Design review of an antibody Fv against a winged helix-turn-helix regulator

The target, a winged helix-turn-helix transcriptional regulator from Acidobacteriota: MPTEMTTLADSETMIPPDAGENVYDDGHLRVEHDNYYVSLDGRTLKLPRKEFLILSRLARNPDRIVPAEDIWLHAWGSRAPFNAESLHVHIYRLRQRLGPAGLRIETMINVGYRLMAPARGGNAASGHEG

The starting Fv: VH: QVQLVQSGAEVKKPGASVKVSCKASGYTFTFYLIHWVRQAPGQGLEWMGWIYPGDGDTNYAQKVQGRVTMTADTSTSTAYMDLRSLRSDDTAVYYCARAYGDIPMLVWGQGTTVTVSS VL: DIVMTQTPLSLSVTPGQPASISCKSSQSLLYNNNSDGLYWYLQKPGQPPQLLIYEGSKRASGVPDRFSGSGSGTDFTLKISRVEAEDVGIYYCMQGFGEQLTFGQGTKVEIK

Modelled complex:
């Protein structure tokens, strides 16, 4: 009667919330979603709250388009009317604060935004290299 | 229709300050960045900074950091650029320009000539 | 700061002939979606600048199709397929990505 099967399940439930899907880390940009923490190349980066929430939402789905309304809901909440131009201003400011990593935030006109994982030597980080 | 209307020409002495106004109409003033750009006589365009009227945040060009203050009055939909400790090489036409989407400077004001001479 | 270098600085063109202006940046302006933080402006005599091209290659509303932008990364070109008298002025490239926005030196286009 191997209790090891239960031990494996217990081991997975012992992973801290911010060690797996609660942390984005691509070797350059690190986002700890629940800790409201960002670092860039090992240096702490202080972001205004809305810019952090935007980056956090994008970093939960790297390489995938996040709809503008979804980002807005995450950062402004359900009671603030969606405002695409205000969101875009915050994206612009966020890009500037991220320096080179800001180039990886892509605008998908009339749809939303996407954080691209950094390129890797010889291979595309997105897995679309043909 | 979107318009930016700037204050009139100014003549100043070195060491003085100038405050140029940029009155916006035809859009929601607090939703878009306003950039300031200047152009000395016979010279190219030089970016001076931006303000976000929505929360008053600013970003200034390094060359003028410490001498410039950009503000916005949301009750009058007017942006201001205050340049202090004027020098003769601050003689220029000063423009405001409104951002739209990924375009930093889409709609431009008519320009304000500032002359600094002793 | 990202340095923007335009060539030539002056250009004299026979009406109806093509014109080409180069702009080079000291750093890549390319987003992963193949758009660039690069813009072209025209300043006609006595007027404020006006947008011609955004994101490297997209024409602004109302800009004639004789204007085209091309290039990517660090090397960009503005082309006018047939120069007209109304195209006289100073052309500027600008990068709008970095914290410090910077313009090229300008290219004066004249009709000869």
């Amino acid at each position: 009667m191997p209790t090891e099967m239960t031990t494996l399940a217990d081991s997975e439930t012992m992973i801290p919330p911010d060690a797996g899907e609660n942390v984005y880390d691509d070797g350059h940009l690190r986002v700890e979603h629940d800790n409201y923490y960002v670092s860039l190349d090992g240096r702490t980066l202080k972001l205004p709250r809305k810019e952090f929430l935007i980056l956090s939402r994008l970093a939960r789905n790297p390489d995938r388009i996040v709809p503008a309304e979804d980002i807005w809901l995450h950062a402004w909440g359900s009671r603030a009317p969606f405002n695409a131009e205000s969101l875009h201003v915050h994206i612009y400011r966020l890009r500037q604060r991220l320096g080179p990593a800001g180039l990886r935030i892509e605008t998908m006109i009339n749809v939303g935004y996407r954080l691209m994982a950094p390129a890797r030597g010889g291979n595309a980080a997105s897995g679309h290299e043909g | 229709q979107v318009q930016l209307v700037q204050s009139g020409a100014e003549v100043k002495k070195p060491g003085a300050s100038v405050k140029v106004s940029c009155k916006a109409s035809g859009y929601t003033f607090t939703f878009y960045l306003i950039h300031w750009v200047r152009q000395a006589p016979g010279q190219g365009l030089e970016w001076m900074g931006w303000i976000y009227p929505g929360d008053g945040d600013t970003n200034y060009a390094q060359k003028v950091q410490g001498r410039v203050t950009m503000t916005a009055d949301t009750s009058t939909s007017t942006a201001y650029m205050d340049l202090r400790s004027l020098r003769s090489d601050d003689t220029a036409v000063y423009y405001c320009a409104r951002a739209y989407g990924d375009i930093p400077m889409l709609v431009w004001g008519q320009g304000t000539t500032v002359t600094v001479s002793s | 700061d990202i340095v923007m270098t335009q060539t030539p600085l002056s250009l004299s063109v026979t009406p109806g002939q093509p014109a080409s202006i180069s702009c080079k940046s000291s750093q890549s302006l390319l987003y992963n979606n193949n758009s660039d933080g690069l813009y072209w402006y025209l300043q006609k005599p006595g007027q404020p600048p006006q947008l011609l091209i955004y994101e490297g290659s997209k024409r602004a509303s109302g800009v004639p199709d004789r204007f085209s932008g091309s290039g990517s990364g660090t090397d960009f070109t503005l082309k006018i397929s047939r120069v007209e008298a109304e195209d006289v002025g100073i052309y500027y490239c600008m990068q709008g990505f970095g914290e410090q926005l910077t313009f090229g030196q300008g290219t004066k286009v004249e009709i000869k």

The site centred on a largely helical stretch of the target, Asn83 to Pro100, where Val89 and Tyr92 offered nonpolar surface among Glu85, His88, Arg93, Arg95 and Gln96. Binder residues are marked VH or VL and numbered sequentially along each chain. All structures and outcomes were computed rather than measured.

1. Aspartate in place of VL Gly96 was predicted to hold the target more weakly than the starting design did. The mutation added a negative charge to CDR-L3, but neither version could be placed reliably on the target, so no contact explained the loss. The starting design remained the current lead.

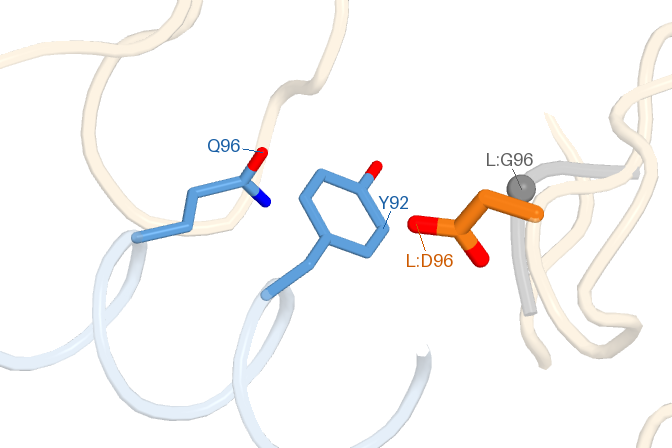
Aspartate (orange) in place of VL Gly96 (gray, overlaid on the new pose), with target Tyr92 and Gln96 in blue. Each close-up shows one of several predicted models, with close polar atoms joined by dashes; the text counts only contacts that most of the models share.

2. Relative to the current lead, arginine in place of VH Gly101 weakened the modelled association. With this long, positive side chain in CDR-H3 the Fv still had no trustworthy pose, leaving the cause unknown. The mutation was dropped.

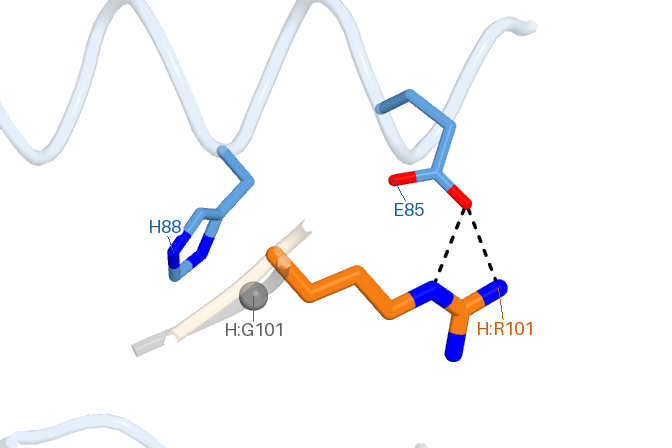
Arginine in place of VH Gly101, with target Glu85 and His88.

3. With aspartate in place of VH Trp50 and VL Tyr31, and glutamate in place of VH Tyr52 and VH Asp57, the predicted grip was worse. Trading aromatic rings for acids in CDR-H2 and CDR-L1 may have removed useful packing surface, but the docking was too uncertain to tell. None was kept.

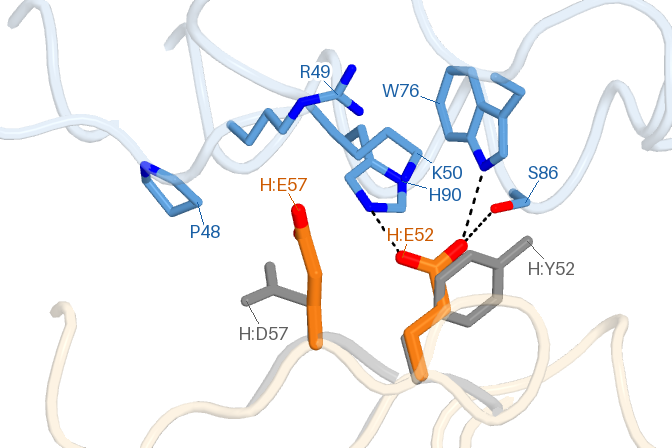
Glutamate in place of VH Tyr52 and VH Asp57, overlaid, with target Arg49, Lys50, Trp76, Ser86 and His90.

4. Glutamate in place of VH Asp57, lysine in place of VH Asp102, arginine in place of VL Leu30 and valine in place of VL Tyr31: computed binding deteriorated. The loops became more positive overall without settling on the target. No single mutation could be blamed, and all were set aside.

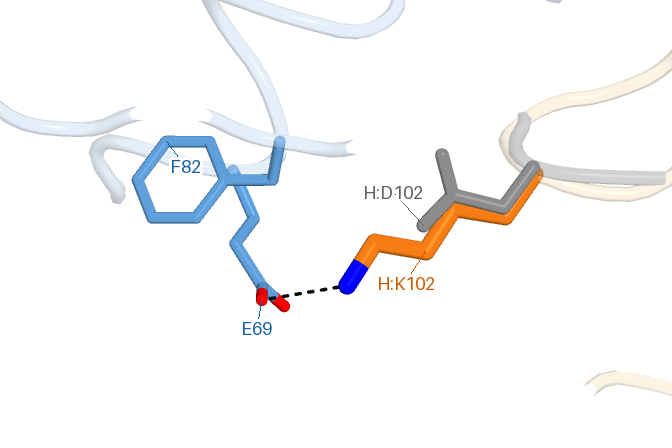
Lysine in place of VH Asp102, overlaid, with target Glu69 and Phe82.

5. The binder with arginine in place of VL Tyr31 was a stronger predicted hit and became the current lead. The Fv now adopted a credible pose, with VH Leu33 against target Val89 and Tyr92. The new CDR-L1 arginine had no consistent partner on the target, so direct contacts did not explain the gain.

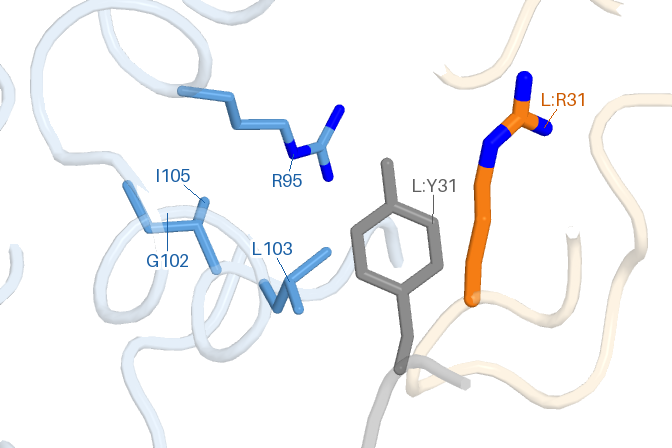
Arginine in place of VL Tyr31, with target Arg95, Gly102, Leu103 and Ile105.

6. For isoleucine in place of VH Leu33, valine in place of VH Ala99, asparagine in place of VL Asp36 and serine in place of VL Leu101, the predicted verdict was severe impairment. VH Leu33 had rested on target Val89 and Tyr92, and VL Leu101 had grazed that tyrosine; the other two positions had made no lasting contact. The variant lost its reliable pose and was discarded. Disturbed packing around target Tyr92 was a plausible cause, though this step isolated no mutation.

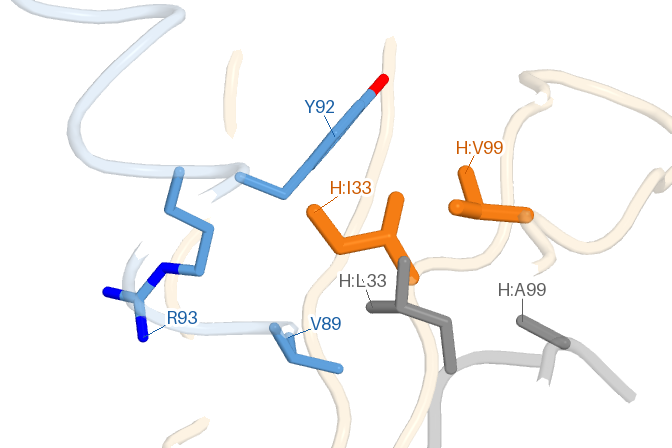
Isoleucine in place of VH Leu33 and valine in place of VH Ala99, with target Val89, Tyr92 and Arg93.

7. Serine in place of VL Asn33 and VL Gly37, aspartate in place of VL Gly96 and leucine in place of VL Glu99 were together expected to hold the target far more tightly. In CDR-L3, the aspartate lay against target Tyr92 and hydrogen-bonded to it, where glycine had found no regular partner. The leucine kept the glutamate's packing against target Gln96 and also reached Arg97. Neither CDR-L1 serine engaged the target consistently, although VL Asn33 had brushed target Thr107. Elsewhere, VH Asp102 gained a salt bridge to target Arg95, and VH Trp50 exchanged packing against target Tyr92 for a hydrogen bond to Gln96. Credit belonged to the set, and all four entered the current lead.

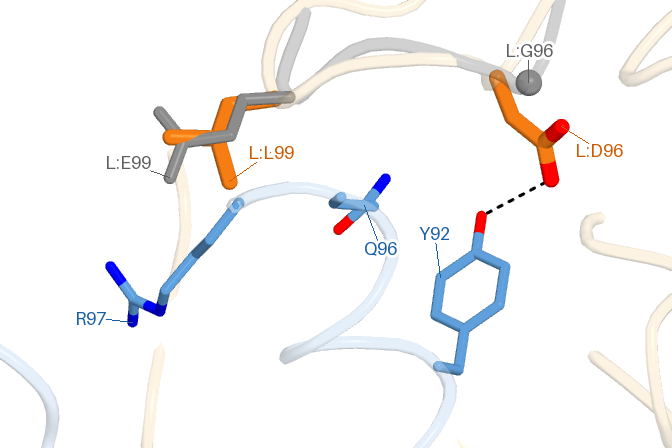
Leucine in place of VL Glu99 and aspartate in place of VL Gly96, overlaid, with target Tyr92, Gln96 and Arg97.

8. Asparagine in place of VL Phe97 weakened the computed association. The CDR-L3 phenyl ring had covered target Gly99 and Pro100, whereas the smaller, polar amide made no persistent contact, suggesting that this patch preferred a broad nonpolar face. The Fv shifted, and a new salt bridge from VH Asp57 to target Arg97 evidently did not compensate. Phenylalanine stayed.

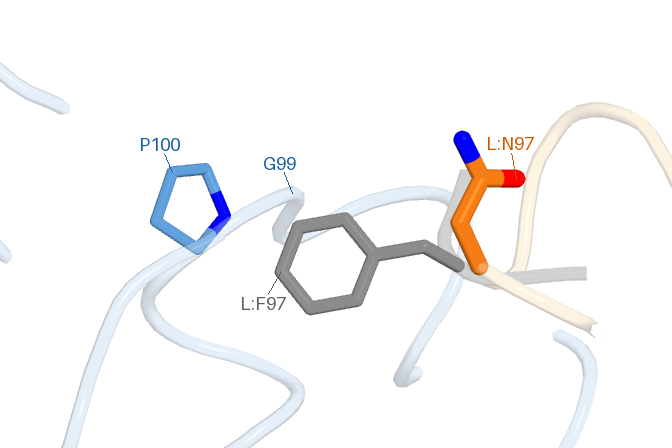
Asparagine in place of VL Phe97, with target Gly99 and Pro100.

9. With arginine in place of VH Gly101, now on the current lead, the modelled grip was about the same. Glycine had only skimmed target His88; arginine made a backbone hydrogen bond to it and a salt bridge to target Glu85. The cost of desolvating and ordering a flexible side chain may have offset these bonds. As in step 2, it was not adopted.

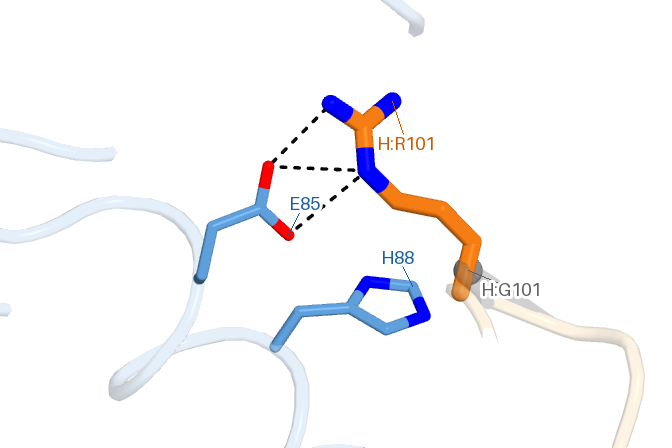
Arginine in place of VH Gly101, with target Glu85 and His88.

10. Methionine in place of VL Leu101: predicted binding deteriorated sharply. This CDR-L3 leucine had made only glancing contact with target Tyr92 and Gln96, yet the variant no longer docked convincingly. Its branched shape may have supported the loop or the pairing of VH with VL, which would also fit the serine in step 6. Leucine was retained.

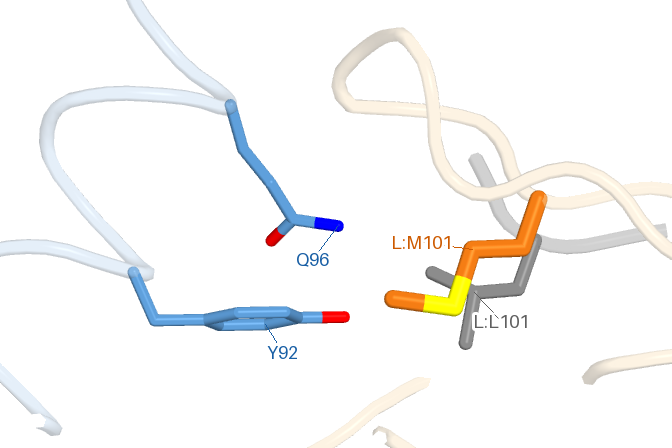
Methionine in place of VL Leu101, with target Tyr92 and Gln96.

11. The binder with glycine back in place of VL Asp96 was a weaker predicted hit. The hydrogen bond and packing with target Tyr92 gave way to faint contact with that residue and Gln96, and VL Phe97 came off target Gly99 and Pro100. This reversion showed that the aspartate contributed in the current lead, and it stayed. Given step 1, its value probably depended on the other mutations positioning the loop.

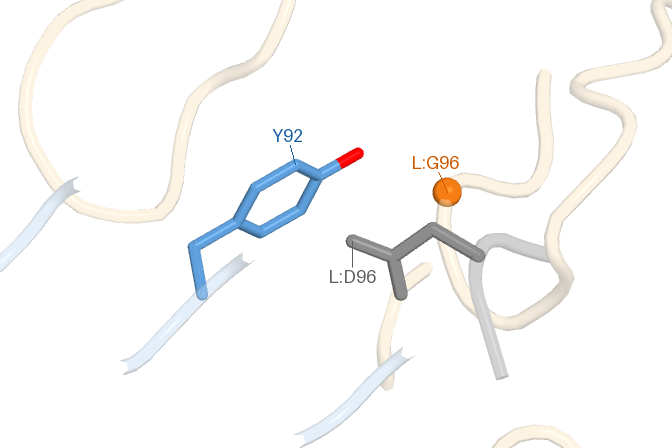
Glycine in place of VL Asp96, with target Tyr92.

12. When tyrosine was introduced in place of VH Asp102, the computed verdict was a large impairment. The CDR-H3 carboxylate had hydrogen-bonded to target His88 and formed a salt bridge with Arg95; with the bulky, neutral ring, no dependable pose remained. The aspartate appeared to be a charged anchor and was kept.

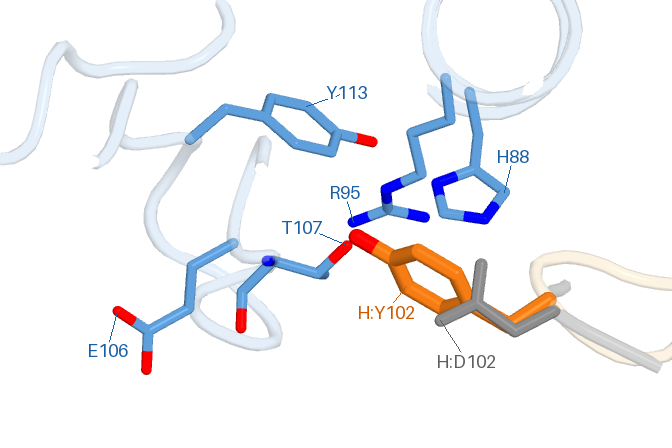
Tyrosine in place of VH Asp102, overlaid on the earlier pose, with target His88, Arg95, Glu106, Thr107 and Tyr113.

13. Tyrosine back in place of VL Arg31 was expected to hold the target more weakly. The arginine had lain against target Arg95 despite their like charges. Tyrosine hydrogen-bonded to target Arg95 and the Ile105 backbone and packed against Arg95 and Arg104, while VH Asp57 lost its packing with target Arg93. These apparently better local contacts did not explain the outcome, but the preference agreed with step 5, and arginine remained.

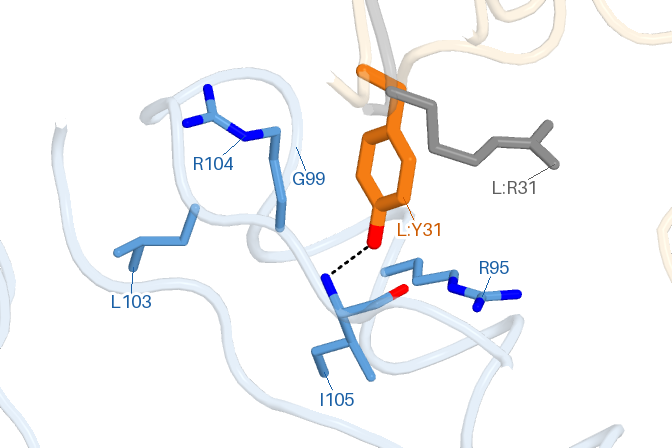
Tyrosine in place of VL Arg31, with target Arg95, Arg104 and Ile105.

14. Relative to the current lead, asparagine in place of VH Phe31 strengthened the predicted association. The CDR-H1 phenylalanine had leaned on target Asn83 and Glu85. Asparagine preserved the packing with that glutamate and hydrogen-bonded to target Asn83, so a small amide probably suited this polar edge better than a hydrophobic ring. The mutation was carried forward.

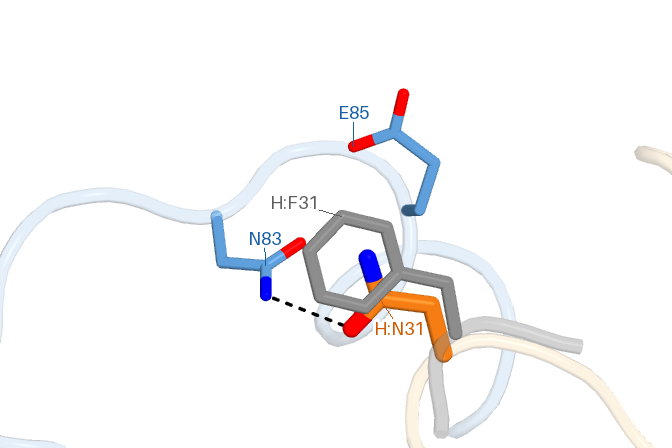
Asparagine in place of VH Phe31, with target Asn83 and Glu85.

The best design overall came from step 14: VH: QVQLVQSGAEVKKPGASVKVSCKASGYTFTNYLIHWVRQAPGQGLEWMGWIYPGDGDTNYAQKVQGRVTMTADTSTSTAYMDLRSLRSDDTAVYYCARAYGDIPMLVWGQGTTVTVSS VL: DIVMTQTPLSLSVTPGQPASISCKSSQSLLRNSNSDSLYWYLQKPGQPPQLLIYEGSKRASGVPDRFSGSGSGTDFTLKISRVEAEDVGIYYCMQDFGLQLTFGQGTKVEIK

It differed from the start by VH Asn31 and by VL Arg31, Ser33, Ser37, Asp96 and Leu99. Its predicted binding was far better, with moderate confidence in the modelled interface.

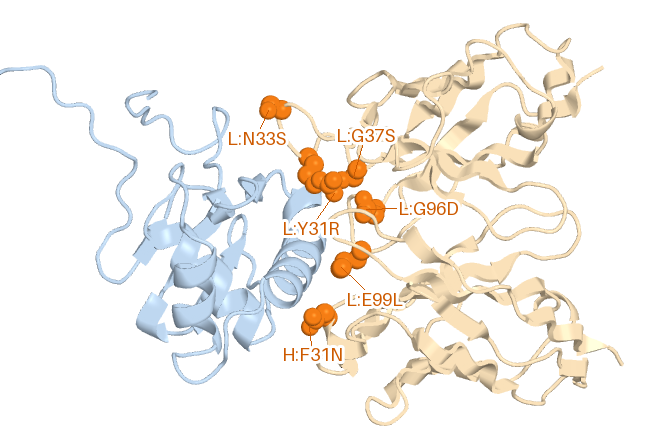
The final complex, with the target pale blue, the binder pale orange and side chains that differ from the start as orange spheres.

The predictions favored nonpolar and aromatic side chains over the middle of the site: VH Leu33 on target Val89 and Tyr92, VH Tyr52 on target Val89 and His90, and VH Trp50 along target Arg93 with a hydrogen bond to Gln96. Further along, VL Leu99 met target Gln96 and VL Phe97 covered target Gly99 and Pro100. Short acids supplied polar links: VH Asp102 to target His88 and Arg95, VL Asp96 to target Tyr92, and VH Asp55 and Asp57 to target Arg93.

Single mutations gave the clearest support to aspartate at VH 102 and VL 96, a hydrophobic ring at VL 97 and a small amide at VH 31. They also favored arginine at VL 31 and leucine at VL 101, although contacts explained neither. An extra salt bridge to target Glu85 brought no predicted gain. The single changes most to be avoided were a bulky neutral ring in place of VH Asp102 and even the seemingly conservative methionine in place of VL Leu101.